# Editing a nanobody against a bacterial GNAT acetyltransferase

A tyrosine on a helix, next to a glycine-rich loop, marked the site approached by this 114-residue nanobody. The target was a bacterial acetyltransferase of the GNAT family. All structures and binding outcomes here were predicted by computer, and none was measured.

Target: MNIKLSTRRNLTLNNILPLYRANEWSAADKPDVLLSALTNSHSLITAWDGDNLVGLGNAISDGHLGVYYPHLLVHPSYQGRGIGYMIMNKMQEIYGGFHMQMLTADGKAIAFYKKIGFERAGQTEPMWIYSGGEH

Starting binder: DVQLQESGGGLVQAGGSLRLSCAASGSVDSLFLMGWWRQAPGKEREFVARIMNDGSTALADSVKGRFTISIDSAENTLALQMNRLKPEDTAVYYCFADSEDEYWGQGTQVTVSS

Here is the predicted structure of the unmutated complex.
């Protein structure tokens, strides 16, 4: 089993939509917006099994002080194989020395990120105006 | 299947140092990270430090500058060097490793007296 990481930005809708739909992420309901968001990220790390996209993670950053990780996902058939750690290792090479690394997480993702060293932000609460789907 | 064995805990005066060790055996080539967590009486278990298989490290803010995490790849031994210890560092320290499954040691007591 050879999973290869890439930083190339030559993604297509045919690459990303199967991955997002398999994870049931509502971002797949706005495919052109999703593709633009991923390709315009400060960093985009993709994971491949041959020609099949099996994981990705992106980052939004000023390049100096802070970074936010909007998406990290792995195809359900490939979960439990360390692909999320491989992607986050690459992110730590870029952002590990930054003042602030931020994300939001739910479910099993909370435990995954805690193992990497993320914590709840003490007395600080994340704030958002959220317009995502709820079905 | 991975087995973790901690050592090096004990009683130390404030300002002192201790070095914890964790020997890993079994299917260690599959590990993605190793680390240390601690649990003080009446508190939840909390993150202390971790090292990933690429060598990158992270430490909790409360121990940065005082603790150092390292690994001896030849012996598969994780170490936590703890300097300038404070009474609030008193806890049971657990070695932790992650792959497809989580692995925890049995814990070693660190007590820092004032």
């Amino acid at each position: 089993m050879n999973i290869k990481l890439s930083t190339r930005r030559n993604l297509t809708l045919n690459n990303i939509l199967p991955l997002y739909r398999a994870n049931e992420w509502s971002a797949a309901d706005k495919p052109d917006v999703l593709l633009s968001a991923l390709t315009n990220s400060h960093s985009l790390i993709t994971a491949w099994d041959g020609d099949n996209l099996v994981g990705l993670g992106n980052a939004i950053s000023d390049g100096h002080l802070g970074v936010y990780y909007p998406h990290l996902l792995v195809h359900p058939s490939y979960q439990g194989r360390g692909i999320g750690y491989m992607i986050m290792n690459k992110m730590q090479e870029i952002y590990g020395g930054f003042h602030m690394q931020m994300l939001t997480a739910d479910g099993k993702a909370i435990a995954f990120y805690k193992k990497i060293g993320f914590e709840r932000a003490g007395q600080t609460e994340p704030m958002w105006i959220y317009s995502g789907g709820e079905h | 299947d991975v087995q973790l064995q901690e050592s090096g805990g004990g009683l130390v005066q404030a300002g002192g140092s201790l070095r914890l060790s964790c020997a890993a055996s079994g299917s260690v080539d599959s590990l993605f990270l190793m680390g240390w967590w601690r649990q003080a009486p009446g508190k939840e278990r909390e993150f202390v430090a971790r090292i990933m298989n690429d060598g990158s490290t992270a430490l909790a803010d409360s121990v940065k500058g005082r603790f150092t995490i390292s690994i001896d790849s030849a012996e598969n031994t994780l170490a936590l060097q703890m300097n300038r210890l404070k009474p609030e560092d008193t806890a049971v320290y657990y070695c932790f490793a992650d792959s497809e499954d989580e692995y925890w040691g049995q814990g070693t007591q660190v007590t820092v007296s004032s």

Numbering ran sequentially along each chain, without an antibody scheme. The tyrosine, target Y85, lay against binder F32, L33 and D98. Nearby, target K115 formed salt bridges with binder D98 and E102. Each mutant was made from the best design so far and compared with it. Edited residues are always the binder's, and their contact partners the target's.

## R50Y

In CDR2, R50 lay against target I116 and hydrogen-bonded to its backbone. With tyrosine there, predicted affinity rose, and the edit was kept. Y50 contacted Y85, N89 and I116 and hydrogen-bonded to N89, while binder D54 no longer sat near the like-charged target E93. Broader packing and less repulsion may both have helped.

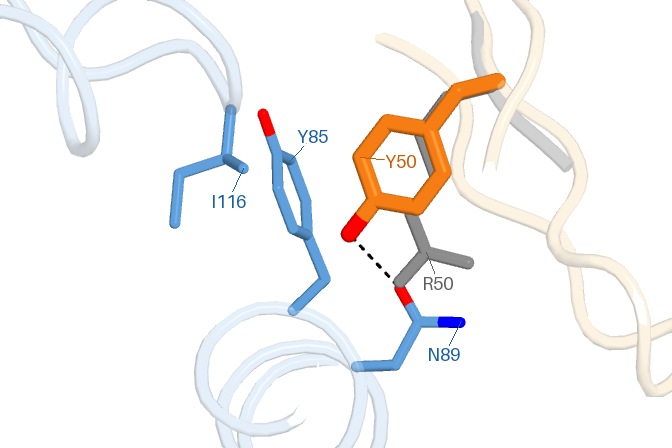
R50Y near target Y85, N89 and I116, with the old binder overlaid on the new pose (old side chain gray, new orange, target blue). The close-ups each come from a single predicted structure, whose polar contacts are dashed; the text follows the consensus of the predictions, so the two can differ.

## F32L, S56G and F96I

F32 in CDR1 covered target G80, R81, G82 and Y85. S56 in CDR2 hydrogen-bonded to N89, and F96 in CDR3 touched K115. Replacing all three brought a large predicted loss, with no reliable binding arrangement. Two rings and a hydroxyl disappeared together, so no single edit could be blamed.

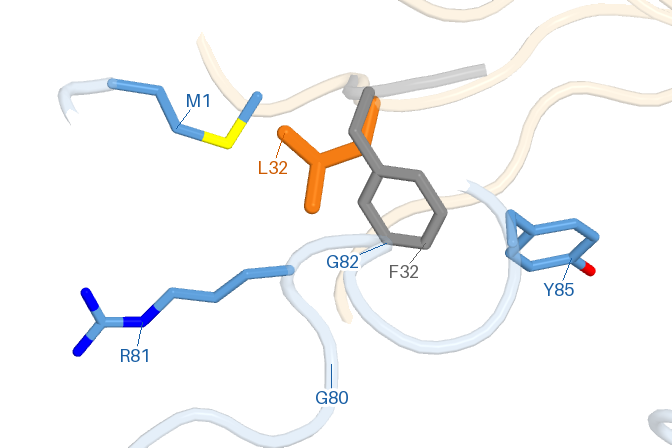
F32L overlaid on the earlier pose, near target M1, G80, R81, G82 and Y85.

## L33I

L33 in CDR1 rested on target Y85. Predicted affinity fell sharply with isoleucine, and the binder could not be placed with confidence. Isoleucine branches closer to the backbone, which may have fitted poorly among these particular neighbours.

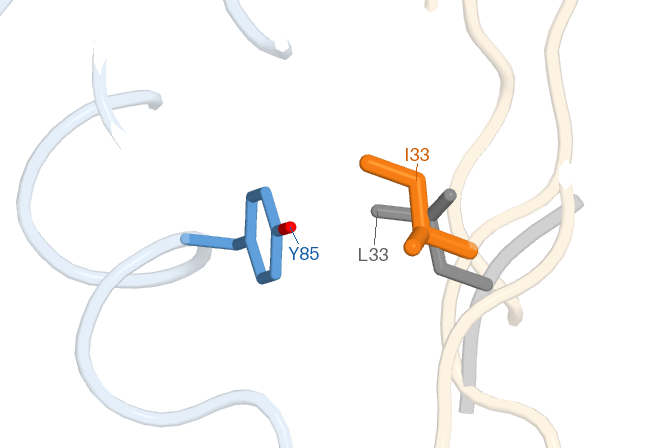
L33I beside target Y85.

## F32Y, M52L and E100Y

F32 covered the target's glycine-rich loop, M52 in CDR2 touched G82 and Y85, and E100 in CDR3 grazed G80. This mutant gave a predicted loss and an uncertain pose. Extra bulk near the loop was one possible cause.

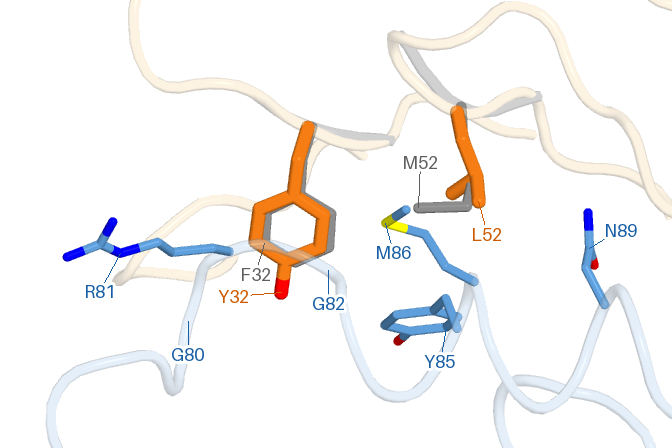
F32Y and M52L near target G80, R81, G82, Y85, M86 and N89.

## M52L and D98E

M52 lay against target G82 and Y85, while D98 in CDR3 hydrogen-bonded to Y85 and paired with K115. The result was a predicted gain, and both edits were carried forward. L52 contacted Y85 and M86. E98 kept both polar links and also leaned on Y85, although binder W37 lost contact with K114. Glutamate's extra methylene may have added packing, but the credit could not be divided.

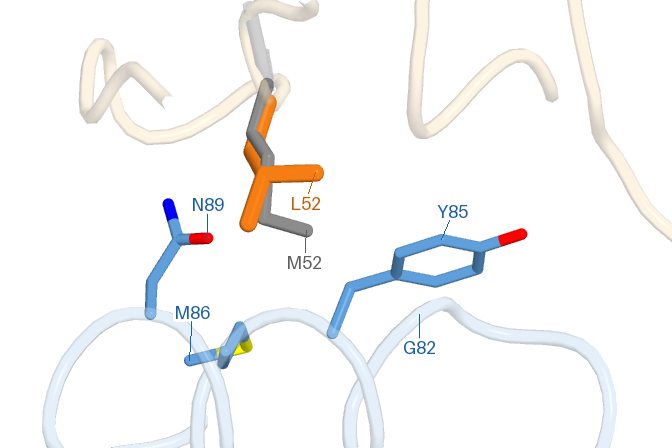
M52L near target G82, Y85, M86 and N89.

## F32N, T57L and S99K

Alongside F32's broad loop contact, T57 in CDR2 only brushed target N89, and S99 in CDR3 brushed G80. Predicted affinity fell steeply, and no dependable pose emerged. Asparagine probably could not replace a flat ring over the exposed backbone of glycines, though the other edits may have contributed.

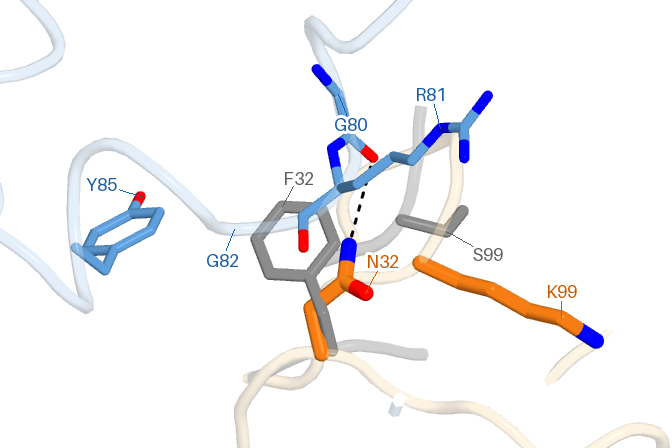
F32N and S99K near target G80, R81, G82 and Y85.

## F32R and S56A

F32 spanned target G80 to G82 and Y85, and S56 hydrogen-bonded to N89. A large predicted loss followed, with the binder's placement unresolved. Arginine would have brought positive charge near target R81, and alanine lacked serine's hydroxyl.

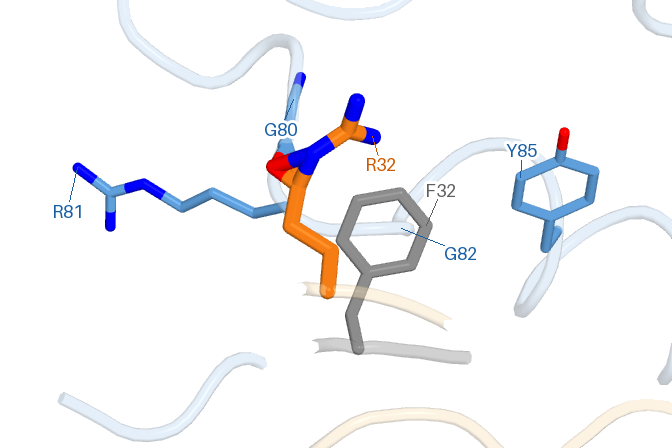
F32R near target G80, R81, G82 and Y85.

## F32E, L52H and S56D

F32 and L52 both touched target Y85, L52 also reached M86, and S56 bonded to N89. Predicted affinity fell heavily, leaving no trustworthy pose. Any attraction between glutamate and target R81 apparently failed to offset the other changes, including the loss of two hydrophobic side chains.

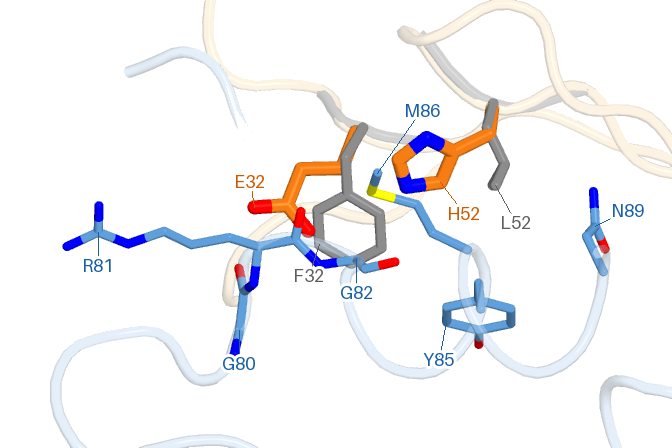
F32E and L52H overlaid on the earlier pose, near target G80, R81, G82, Y85, M86 and N89.

## L52M, N53D and E98D

L52 contacted target Y85 and M86, N53 in CDR2 had no lasting partner, and E98 engaged Y85 and K115. The predicted loss was large. M52 touched G82, Y85 and M86, D53 still had no partner, and D98 kept its polar links but stopped packing against Y85. These modest shifts did not explain the size of the loss.

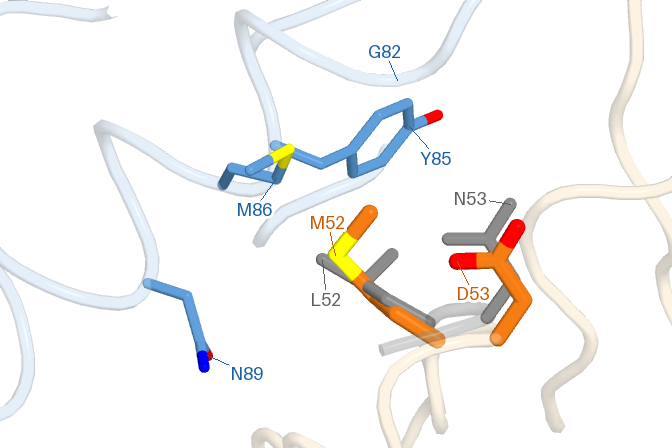
L52M and N53D near target G82, Y85, M86 and N89.

## D54G

D54 in CDR2 only skimmed target M86. Predicted affinity held about level with glycine, and the edit was not kept. G54 made no stable contact, suggesting that the aspartate mattered little in this pose.

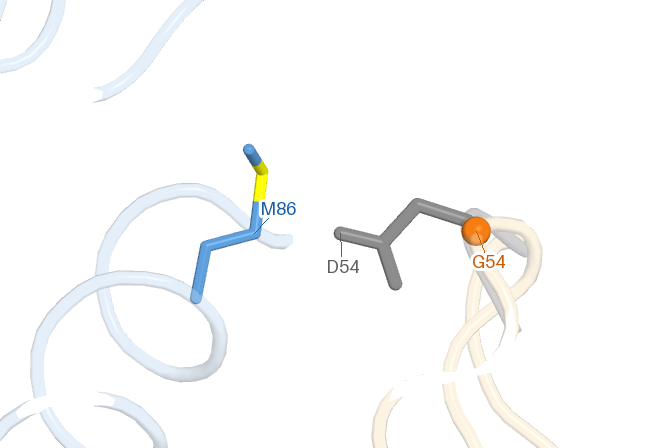
D54G near target M86.

## L33I, Y50R and D54G

L33 touched target Y85, Y50 contacted Y85, N89 and I116, and D54 skimmed M86. Together, the edits raised predicted affinity, and this mutant became the best design so far.

I33 reached both Y85 and K115, R50 regained its bond to the I116 backbone, and G54 grazed N89. Binder W37 recovered K114, L52 moved from M86 to N89, and the S56 backbone hydrogen-bonded to N89. Since L33I alone had brought a large predicted loss, its effect seemed to depend on its neighbours.

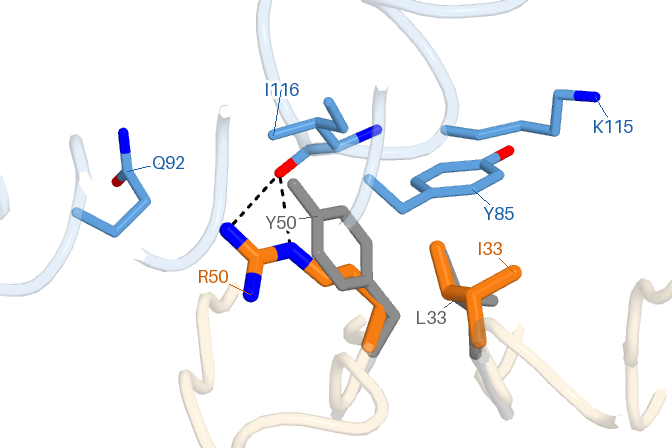
Y50R and L33I near target Y85, Q92, K115 and I116, with the old binder overlaid on the new pose.

## I33M

I33 sat against target Y85 and K115. Methionine caused a large predicted loss and left the pose in doubt. A longer, more flexible chain may have filled this space poorly.

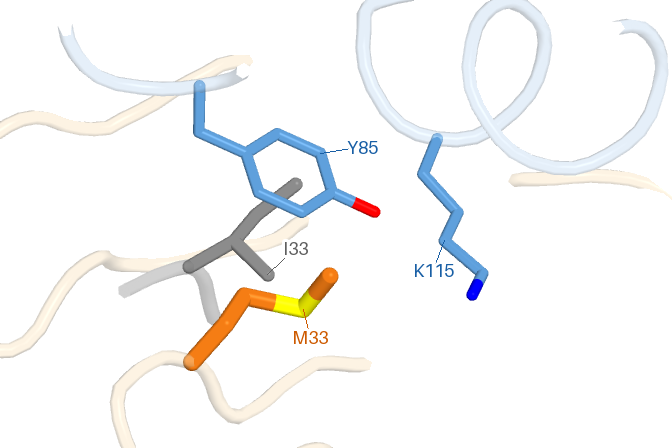
I33M near target Y85 and K115.

## I33L

The same contacts, target Y85 and K115, were at stake with leucine. Predicted affinity fell sharply. L33 touched only Y85, binder F32 lost G80, and the S56 backbone lost its bond to N89. In this setting, isoleucine's shape appeared to support contacts well beyond its own.

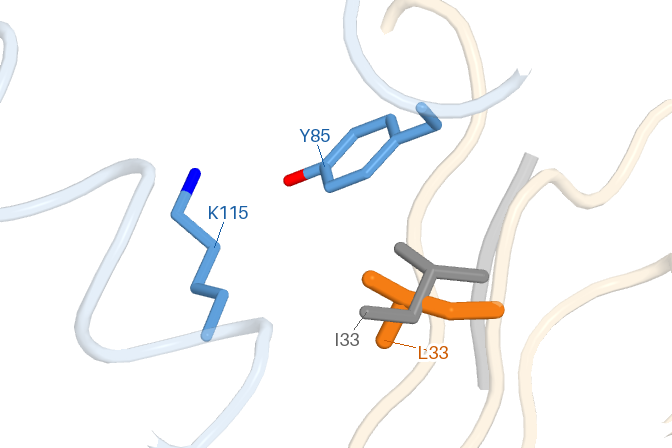
I33L near target Y85 and K115.

## L52W

L52 lay against target Y85 and N89, a helical turn apart. Tryptophan produced a large predicted loss, with no convincing pose. Its double ring was probably too bulky for that helix face.

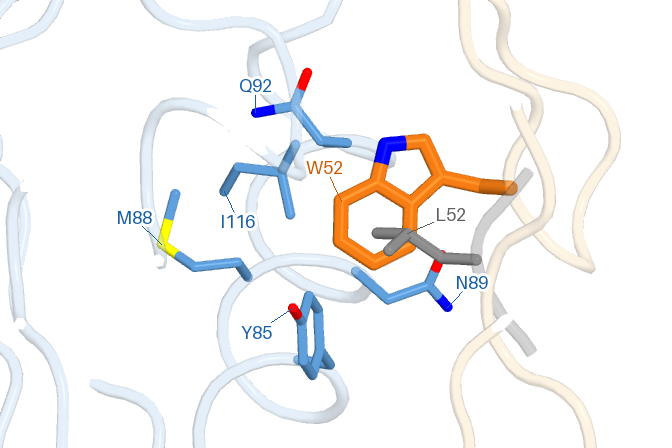
L52W near target Y85, M88, N89, Q92 and I116.

## S56T

S56 hydrogen-bonded to target N89 through its backbone. Predicted affinity rose with threonine, and the edit was retained. T56 preserved that bond, added a side-chain bond to N89, and nestled against N89, Q92 and E93. The added methyl probably supplied packing while orienting the hydroxyl.

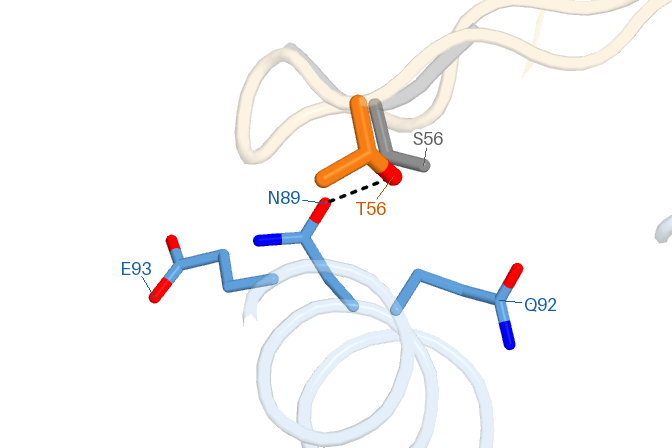
S56T near target N89, Q92 and E93.

## G54L

G54 lightly touched target N89 and E93. Leucine gave a predicted loss and found no consistent partner. The contacts offered little explanation, though the loop may have benefited from glycine's backbone freedom.

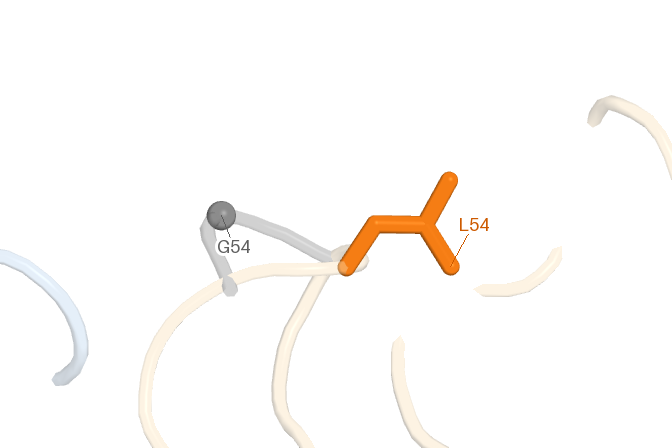
G54L, with the old binder overlaid on the new pose and no target residue near enough to draw.

## I33Y and L52F

I33 contacted target Y85 and K115, and L52 contacted Y85 and N89. With rings at both positions, predicted affinity fell steeply and the pose became unreliable. Crowding around Y85 was a plausible cause.

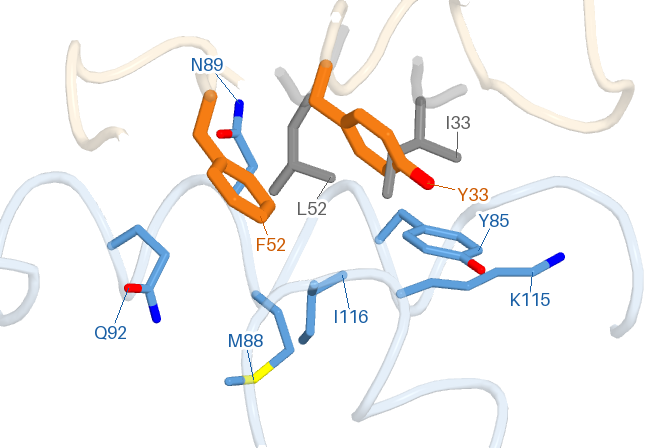
L52F and I33Y near target Y85, M88, N89, Q92, K115 and I116.

## G54D

G54 sat at the edge of target N89 and E93. Restoring aspartate brought a large predicted loss, and no firm pose was found. Repulsion from E93 was a likely contributor. The same exchange had mattered little in the Y50 design, where D54 lay near M86 instead.

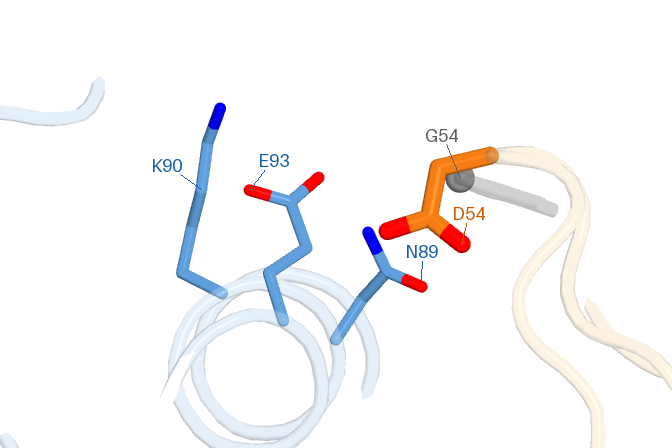
G54D overlaid on the earlier pose, near target N89, K90 and E93.

## The resulting design and what the target wants

The S56T mutant was the best overall, with a confidently modelled interface and a large predicted gain over the start. It carried L33I, M52L, D54G, S56T and D98E, with R50 restored.

Final binder: DVQLQESGGGLVQAGGSLRLSCAASGSVDSLFIMGWWRQAPGKEREFVARILNGGTTALADSVKGRFTISIDSAENTLALQMNRLKPEDTAVYYCFAESEDEYWGQGTQVTVSS

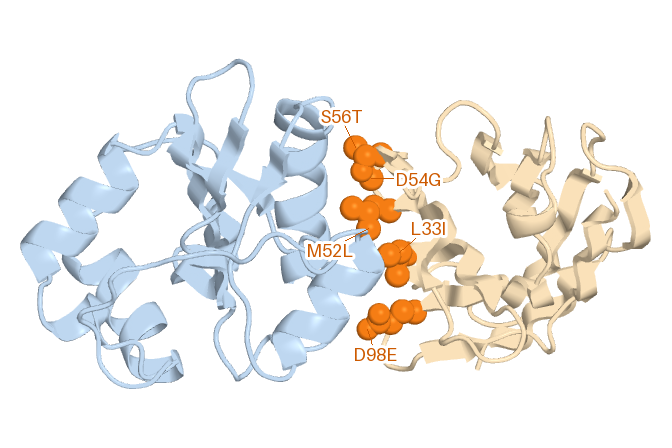
The final complex, with the target pale blue, the binder pale orange and side chains that differ from the start as orange spheres.

The predictions favored surrounding target Y85 with phenylalanine at binder position 32, compact aliphatic side chains at 33 and 52, and glutamate at 98. F32 also covered the glycine-rich loop. Every mutant replacing it showed a predicted loss, though each carried other edits too.

Target K115 was met by acidic E98 and E102, with I33, W37 and F96 packed against it. Binder F47 covered I116 and G117, and R50 hydrogen-bonded to Q92 and the I116 backbone. Near target N89, the predictions favored threonine at 56 and glycine at 54.

They disfavored large rings at 52, leucine or methionine in place of I33, and leucine or aspartate at 54 once that position faced E93. These preferences depended on context, so an edit that fared poorly alone could still belong in a combination with higher predicted affinity.